# Fitting a minibinder to a mixed surface on catalase peroxidase

This site on catalase peroxidase poses a problem of mixed chemistry. Aromatic and aliphatic side chains lie among charged and polar groups, on helices and the loops beside them. A binder has to cover the greasy patches without cutting polar groups off from water and leaving them unpaired.

Target sequence: MIDEKNAESFKARILGAGLSVSELVSTAWASASTFRGSDMRGGANGARIRLAPQKDWDVNNPAQLNKVLKKLEAIQEEFNASQKGDKKVSLADLMVLAGCAGVEKAAKAGGVDIKVLFTPGRMDASAEQTDVESFAFLEPAADGWRNYLKIKYSFRTEELLIEKAQLLTLTSPDMTVLDGGIRVLNTNWDGSKHGVFTGSPEVLTNDFFVNLLDLNTAWKPMDDSQEVFDGHDRATGKVKWTGTRVDLVFGSNSELRSLAEVYGSADAKEKFVTDFVAAWNKVMNLDRFDLA

Starting minibinder, 83 residues: GFRLRYVEDGKLEAEAFATKDDLIDFLDDHNVDYENATEFPSKINLSDIRLKVYRMHHKDTGHLFYLVHFLDEDEDPDEDLFR

Predicted complex (target, then binder):
Amino acid sequence: MIDEKNAESFKARILGAGLSVSELVSTAWASASTFRGSDMRGGANGARIRLAPQKDWDVNNPAQLNKVLKKLEAIQEEFNASQKGDKKVSLADLMVLAGCAGVEKAAKAGGVDIKVLFTPGRMDASAEQTDVESFAFLEPAADGWRNYLKIKYSFRTEELLIEKAQLLTLTSPDMTVLDGGIRVLNTNWDGSKHGVFTGSPEVLTNDFFVNLLDLNTAWKPMDDSQEVFDGHDRATGKVKWTGTRVDLVFGSNSELRSLAEVYGSADAKEKFVTDFVAAWNKVMNLDRFDLA
Amino acid sequence: GFRLRYVEDGKLEAEAFATKDDLIDFLDDHNVDYENATEFPSKINLSDIRLKVYRMHHKDTGHLFYLVHFLDEDEDPDEDLFR
């Protein structure tokens, strides 16, 4: 099993591979966030995101995913070929390490030097070990952290965020920090800027909350669907942001707004990053039943 | 309201129901064992967005049926949906 020196070396290799923070974080999130607490299926172990049907899901951005996976597979192959003993690295572990590296880089760029905990031990599953029918259940109808909506089923889009947060066994603070952080890391499934309330994308700051709660911003629907909103400067009338129902629920729901106010306060930058890293690590480890 | 998901012929299917009666009719038509439904509890406690999740299985095949109940304001969250 790889050690801490190996993990730090892999992070350096990954960051030097020409992959953005957005690409690294998107890949790790897409892999790990398939976990469902209701039946304990999904998660990053197995690296099944590289296999059908997961590799083809629109929410995973197949072209971008393939680019990231090819770089990580090259790193895996070179390392494993260089080892004389039994020490090998799985692609499943490298994808989680890629997310850790991206988050650490983004936090440091925002002024917080923090290490993201990584625990090795994930394995790569074969196509024969993959039950395609069981994995069809893992395709998200919605993923609010990537601002993805495929099917509403007569529910509000923010309700689908809550449903997915429950499947990931998240608390309200977990859900909140993951939203604000993943948004500023520029990870929307379609490349849109909805909810990206920062002048410094891919830098991990509390800007999402600061700008969501700015009293000088007036929000109104872009059209009759009321799924996307324009954020106008009250003084000038000019649009400066766009946001979805998922983004705005943290400003309109009384309990979530209280959390957003905590994380958007002037002295909350380190608290936000610390709590984001803890919630991120929780999601990366949801399927690690061997650690409890 | 209710949202039901299940796999049929390798495809993920979904249905939405406004009433419990319509949900029960559908579950009976699909031979689902809702009397042995298992609830998955939520760690999220929001006063105006309340939901309960249930796992159920087809009586003969064991295929998974996944239900979300979004509670109306006047519904009691402690009340058993299927009892």
């Amino acid at each position: 099993m790889i050690d801490e020196k190996n993990a730090e070396s892999f992070k350096a290799r990954i960051l030097g591979a020409g992959l953005s923070v957005s690409e690294l974080v998107s890949t790790a999130w897409a892999s790990a966030s398939t976990f469902r607490g209701s039946d304990m299926r999904g998660g990053a172990n197995g690296a099944r995101i590289r296999l059908a049907p997961q590799k083809d899901w629109d929410v995973n951005n197949p072209a971008q995913l393939n680019k990231v996976l090819k770089k990580l597979e090259a790193i895996q192959e070179e390392f494993n070929a260089s080892q004389k003993g039994d020490k090998k690295v799985s692609l499943a572990d490298l994808m989680v390490l890629a997310g850790c590296a991206g988050v650490e880089k983004a936090a440091k760029a925002g002024g917080v030097d923090i290490k993201v905990l990584f625990t090795p031990g994930r394995m790569d599953a074969s196509a024969e070990q993959t039950d395609v029918e069981s994995f069809a259940f893992l395709e998200p109808a919605a993923d609010g952290w990537r601002n993805y909506l495929k099917i509403k089923y007569s529910f509000r889009t923010e309700e689908l965020l809550i449903e997915k947060a429950q499947l990931l066994t998240l608390t309200s603070p977990d859900m909140t920090v993951l939203d604000g952080g993943i948004r500023v890391l520029n990870t929307n499934w379609d490349g849109s800027k909805h909810g990206v309330f920062t002048g410094s994308p891919e830098v991990l700051t509390n800007d999402f909350f600061v700008n969501l709660l700015d009293l000088n911003t007036a929000w109104k629907p872009m059209d009759d669907s009321q799924e996307v909103f324009d954020g106008h400067d009250r003084a000038t009338g000019k649009v400066k942001w766009t946001g979805t129902r998922v983004d705005l629920v943290f400003g309109s729901n009384s309990e979530l707004r209280s959390l957003a106010e905590v994380y958007g306060s002037a002295d909350a930058k380190e608290k936000f990053v610390t709590d984001f890293v803890a919630a991120w690590n929780k999601v990366m480890n949801l399927d690690r039943f061997d650690l409890a | 309201g209710f949202r039901l998901r299940y796999v049929e012929d390798g495809k993920l299917e979904a249905e939405a129901f406004a009433t419990k009666d319509d949900l029960i009719d559908f579950l009976d038509d699909h031979n689902v064992d809702y009397e042995n439904a298992t609830e998955f509890p939520s760690k999220i406690n929001l006063s105006d967005i309340r939901l309960k999740v249930y796992r159920m299985h087809h009586k003969d095949t064991g295929h998974l049926f996944y239900l979300v109940h979004f509670l109306d304001e006047d519904e009691d969250p402690d009340e058993d949906l299927f009892r």

The binder meets the site with four strands and a long loop. All structures and binding effects here are model predictions, so experiments might show otherwise.

Each candidate is made from the baseline, the best design so far, and compared with it. Target residues are labelled as such, and all others belong to the binder.

## 1. S42K/F70Y

The S42K/F70Y variant is predicted to bind far less tightly than the baseline. Originally, loop residue S42 rests against target Q166, while F70 on strand 4 meets target F155 and E159. The mutations add a long cation and a ring hydroxyl. The candidate cannot be placed reliably on the target, so contacts cannot explain the loss. The start remains the baseline.

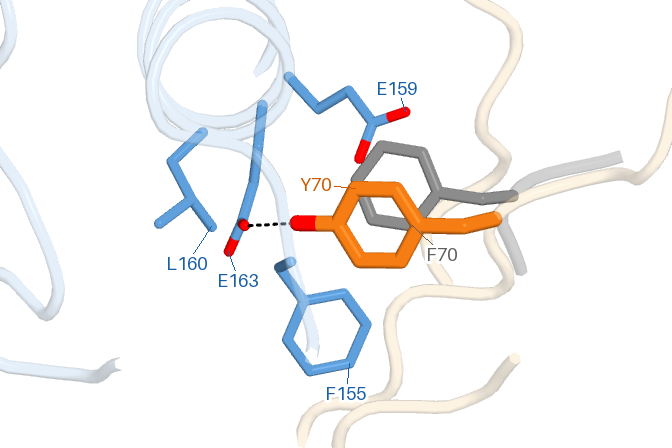
F70Y near target F155, E159, L160 and E163, with the old side chain gray, the new one orange and target residues blue. These views use one predicted model apiece and draw its polar contacts as dashes; the description keeps to bonds found in a majority of the models.

## 2. D48V/L51Y

For D48V/L51Y, the prediction in brief is much worse binding. Loop residue D48 hydrogen-bonds to target N253, though it sits near the like charge of target E255. L51 on strand 3 lies against target I162, E163 and Q166. Valine cannot make that hydrogen bond and tyrosine may be too bulky, but no dependable pose tests either idea. Neither mutation is kept.

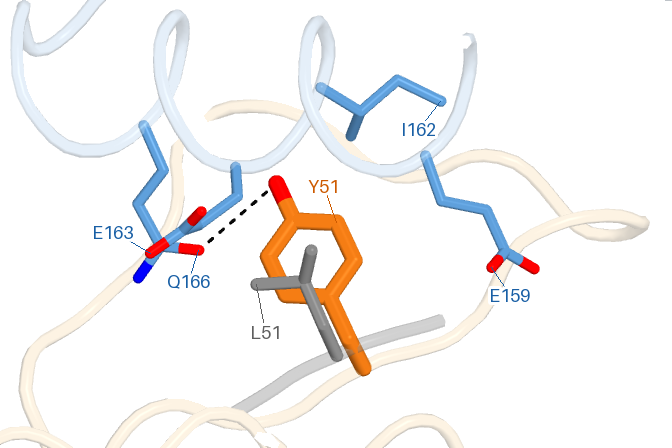
L51Y beside target E159, I162, E163 and Q166.

## 3. F40Q/I44T

Under F40Q/I44T, interaction with the target is expected to be essentially unaffected. In the loop, F40 covers target G37, S38, Q166 and T169, and I44 meets target I162, A165 and T171. Both polar replacements only graze the surface. Such thinned contacts do not explain the tie, which suggests that neither original side chain is indispensable. The baseline stands.

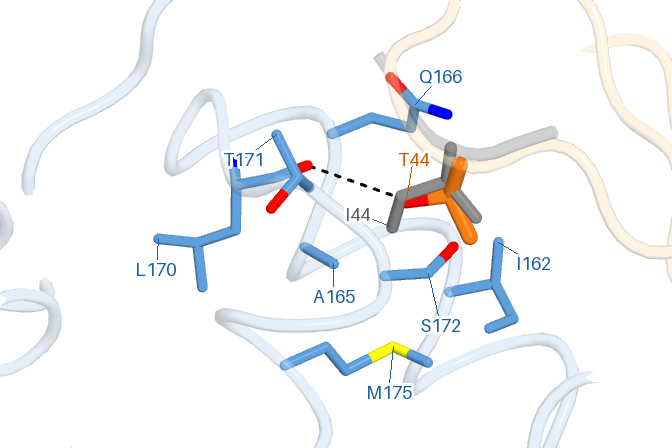
I44T among target I162, A165, L170 and T171.

## 4. A14I/Y66E

What A14I/Y66E produces in the model is much tighter binding. On strand 4, Y66 lies against target S38 and L167. E66 instead forms a salt bridge with target R36 and a hydrogen bond with target S38, plausibly outweighing repulsion from nearby target E163. On strand 2, I14 retains alanine's contact with target Y153 and adds a backbone hydrogen bond to it. Either mutation could drive the gain, and both enter the baseline.

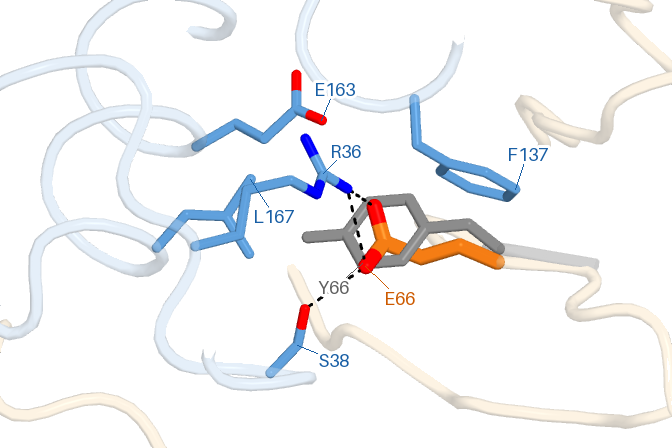
Y66E with target R36, S38, F137, E163 and L167.

## 5. Y6T/F40L/L51I

Next to the baseline, Y6T/F40L/L51I is predicted to bind about equally well. Position 6 on strand 1 only brushes target F137 in either form. L40 keeps target G37 and L167 but gives up target S38 and Q166. I51 preserves leucine's contacts with target I162 and E163 and adds target E159. Much of the packing survives, which may explain the tie. The baseline is unchanged.

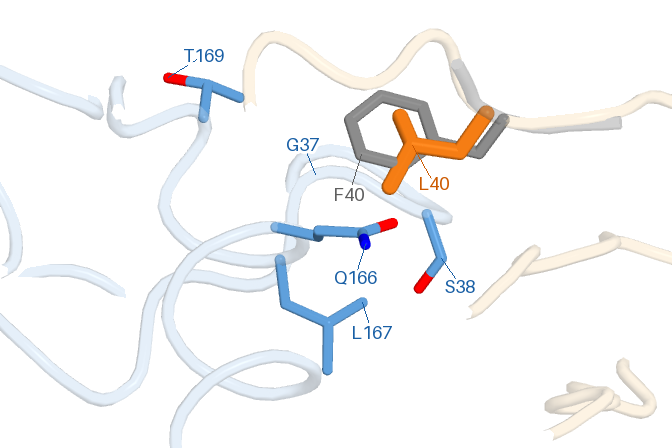
F40L near target G37, S38, Q166 and L167.

## 6. I44L/L51Y

After I44L/L51Y, the binder is expected to hold the target far more loosely. Yet L44 adds contacts with target Q166 and M175 and a backbone hydrogen bond to target S172. Y51 trades packing against target E163 for a hydrogen bond to target Q166. Elsewhere, I49 loses target E159 and F70 loses target L160. A second large loss involving L51Y suggests that the ring disturbs neighbouring packing, although it is never tested alone. Both mutations are dropped.

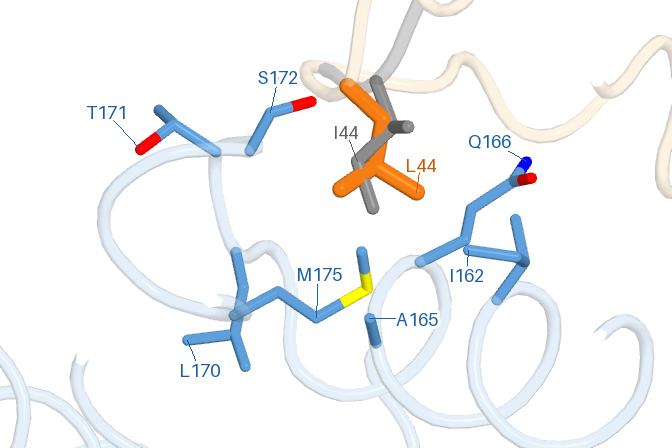
I44L among target I162, A165, Q166, S172 and M175.

## 7. L46P/R55P

The L46P/R55P variant is computed to bind far less tightly than the baseline. Loop residue L46 nestles against target I162, E255 and L256, whereas proline hardly reaches that patch. On strand 3, P55 loses arginine's hydrogen bond to the backbone of target S38 and its contact with target D39. Proline also restricts the backbone and lacks the amide hydrogen used in strand pairing, so distortion may compound the lost packing. Neither is retained.

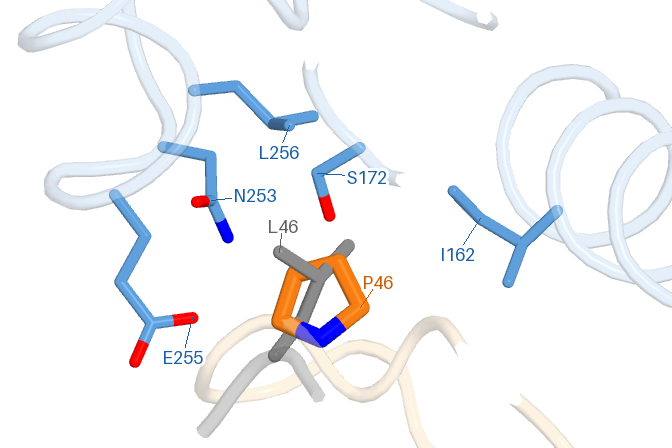
L46P beside target I162, N253, E255 and L256.

## 8. I14K/F70L

In short, the prediction for I14K/F70L is much worse binding. I14 had engaged target Y153, and F70 had covered target F155, E159 and L160. The binder now shifts, and neither replacement maintains a contact. R5 and A16 lose contacts too. This aromatic part of the target may need broad nonpolar partners to hold the sheet in position. The baseline stays.

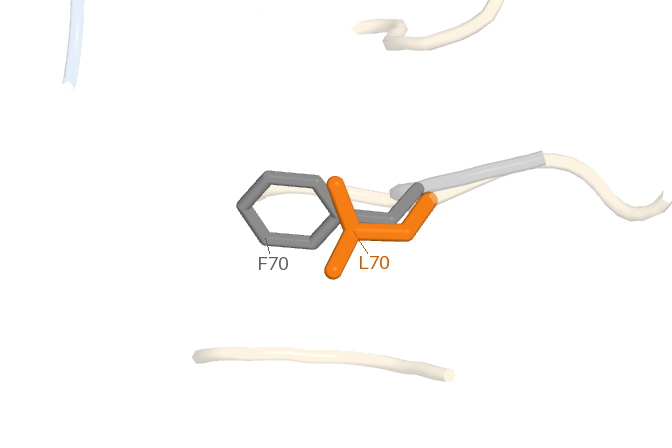
F70L, with the earlier binder superimposed on the new pose.

## 9. A16E/R55A

Under A16E/R55A, interaction with the target is predicted to be favoured. E16 on strand 2 keeps alanine's contacts with target Y153 and F155 and adds hydrogen bonds to the side chain and backbone of target S154. Glutamate seems suited to this loop, offering methylenes to the rings and a carboxylate to the serine. A55 gives up arginine's hydrogen bond to target S38, which is apparently expendable here. Both mutations join the baseline.

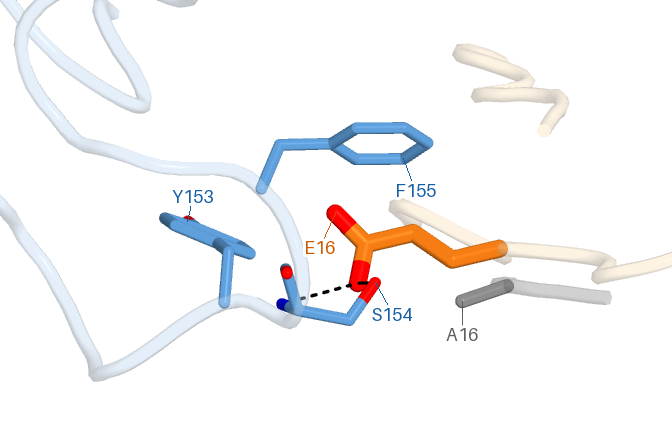
A16E alongside target Y153, S154 and F155.

## 10. R3L/F40V/V68T

The modelled result of R3L/F40V/V68T is tighter binding. On strand 4, T68 keeps valine's shape and its contact with target E163, while adding a hydrogen bond to that glutamate. On strand 1, L3 retains only target F155, giving up arginine's salt bridge to target E163. Threonine may compensate as the acid's new partner. V40 still covers target G37 and S38, and its backbone hydrogen-bonds to target Q166. All three are carried forward, their separate effects unknown.

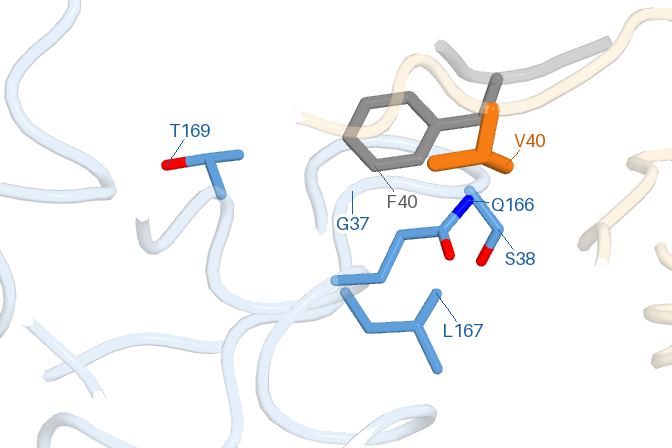
F40V near target G37, S38, Q166 and T169.

## 11. L3V/R5E/S42H

Compared with the baseline, L3V/R5E/S42H is predicted to bind worse. On strand 1, R5 sits near the like charge of target R36 but donates hydrogen bonds to the backbone of target F137 and E139. E5 gains a salt bridge with target R36, loses those bonds and lies near acidic target E163. V3 still meets target F155, and H42 adds a hydrogen bond to target Q166. The backbone bonds may be worth more than the new charge pair. None is kept.

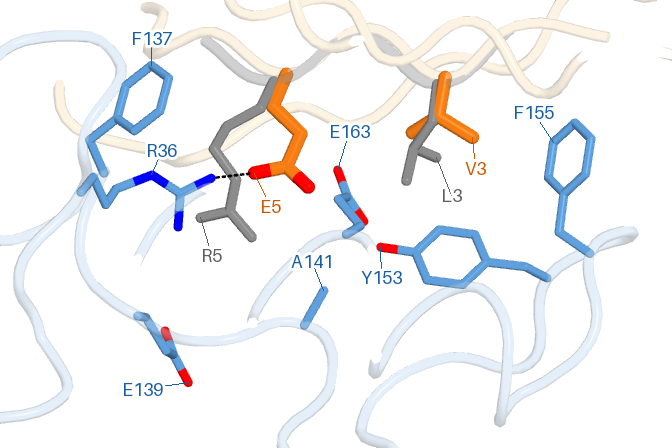
R5E and L3V with target R36, F137, E139, F155 and E163.

## 12. S42N/T68Y

After S42N/T68Y, the binder's computed hold on the target is looser. N42 touches target Q166 as serine does. Y68 keeps the hydrogen bond to target E163, adds one to target R36 and reaches target L167. However, E16, I44 and L51 lose contact with target Y153, L170 and I162, respectively. The larger side chain may gain locally at the expense of the wider fit. The baseline holds.

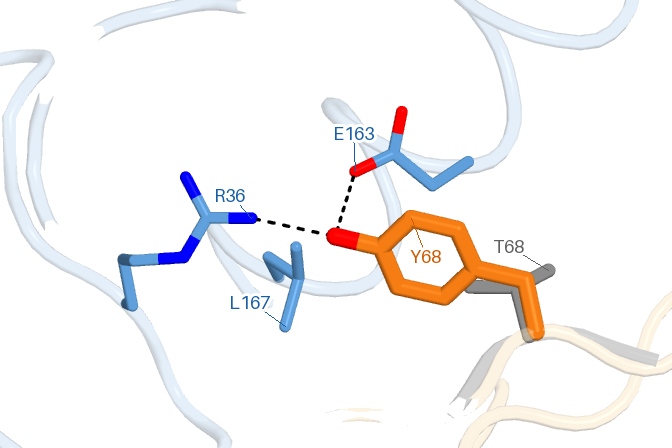
T68Y beside target R36, E163 and L167.

## 13. G1W/L3V/L51N

The G1W/L3V/L51N variant is expected to bind less tightly than the baseline. At the start of strand 1, W1 lies against target S154 and F155, where glycine made little contact, and V3 retains target F155. N51 hydrogen-bonds to target Q166 but abandons leucine's packing against target I162 and E163. Lost nonpolar cover is a plausible cause, though L3V also recurs from candidate 11. All three are set aside.

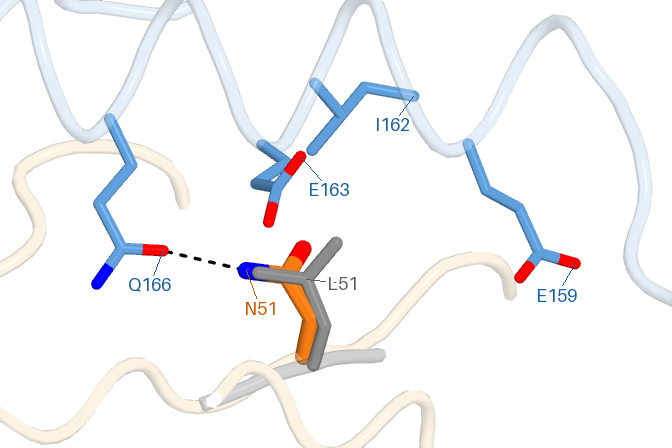
L51N near target E159, I162, E163 and Q166.

## 14. V40M/I49F/D80F

For V40M/I49F/D80F, the forecast is little or no change in binding. Loop residue I49 touches target E159 and I162, and F49 extends this to target E158, V249 and N253. M40 reaches target L167 but loses target S38 and the backbone hydrogen bond to target Q166. Loop position 80 makes no lasting contact either way. The wider footprint brings no evident net benefit, and the baseline remains.

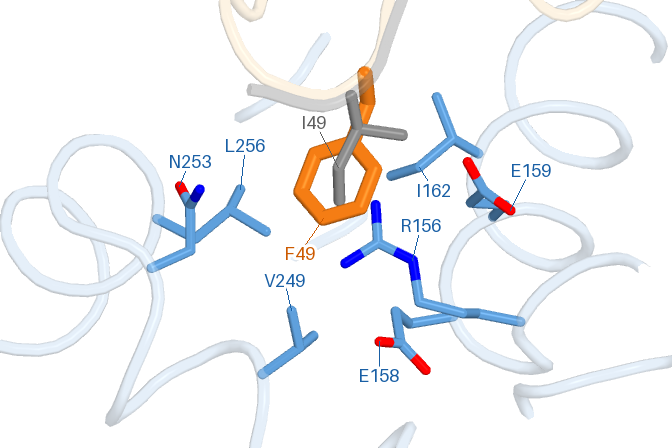
I49F among target E158, E159, I162, V249 and N253.

## 15. V7N/I44W/L46R

Under V7N/I44W/L46R, interaction with the target is predicted to be disfavoured. On strand 1, N7 exchanges valine's packing against target E133, A136 and F137 for a hydrogen bond to the backbone of target E133. W44 reaches target S172 and M175 but leaves target A165 and T171. R46 keeps target E255 while losing target I162 and L256, and neighbouring S47 loses its hydrogen bonds to target E255. Poorer nonpolar fit probably contributes, and none is retained.

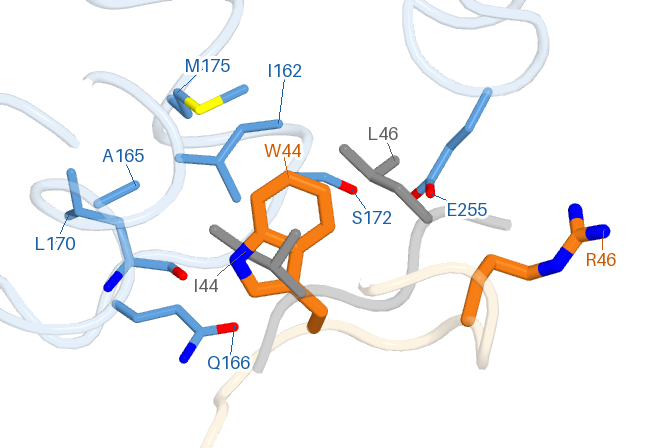
I44W and L46R with target I162, A165, L170, M175 and E255.

## 16. I44V/I49Y/V53I

What I44V/I49Y/V53I yields in the model is essentially unaltered binding. V44 loses target I162, L170 and T171 but gains a backbone hydrogen bond to target S172. Y49 spreads to target E158, V249 and N253, as phenylalanine does. On strand 3, I53 keeps target Q166 and adds target E163 and L167. Gains and losses may cancel, and the baseline is unchanged.

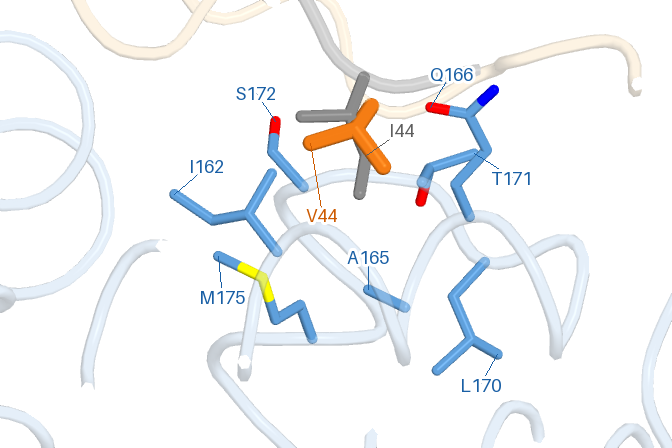
I44V among target I162, A165, Q166, T171 and S172.

## What the predictions favour

The best design overall is candidate 10, which carries R3L/A14I/A16E/F40V/R55A/Y66E/V68T. It is predicted to bind far better than the start, and its interface is modelled with confidence.

Final sequence: GFLLRYVEDGKLEIEEFATKDDLIDFLDDHNVDYENATEVPSKINLSDIRLKVYAMHHKDTGHLFELTHFLDEDEDPDEDLFR

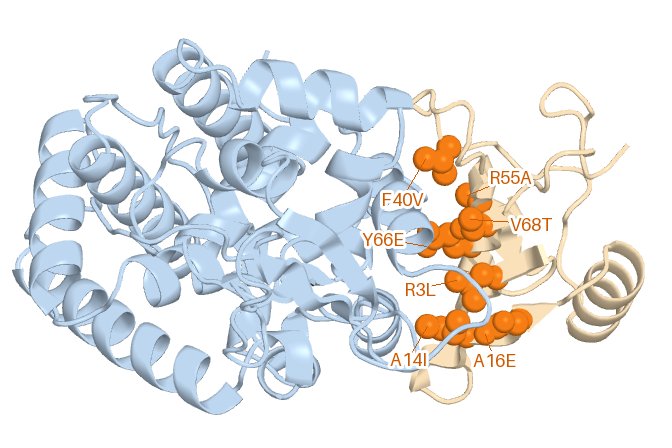
The final complex, with the target pale blue, the binder pale orange and side chains that differ from the start as orange spheres.

Because every candidate combines mutations, preferences at single positions are inferences. The predictions favour a nonpolar framework: L46 and an aliphatic residue at 51 around target I162, F70 and L3 against target F155, V7 against target F137, and I14 by target A141.

Around it, they favour polar groups with specific partners. E66 pairs with target R36, E16 with target S154, compact T68 with target E163, S47 with target E255, and R5 with the backbone of target F137 and E139. Position 40 accepts varied side chains, 49 accepts aromatics without clear gain, and 44 tolerates the β-branched isoleucine, valine and threonine.

The predictions argue against proline at 46 and 55, charge at 14 and 46, tyrosine or asparagine at 51, bulky rings at 44 and 68, enlarging S42, and replacing F70 or R5. On this surface, an added hydrogen bond or salt bridge looks most useful when the surrounding packing survives.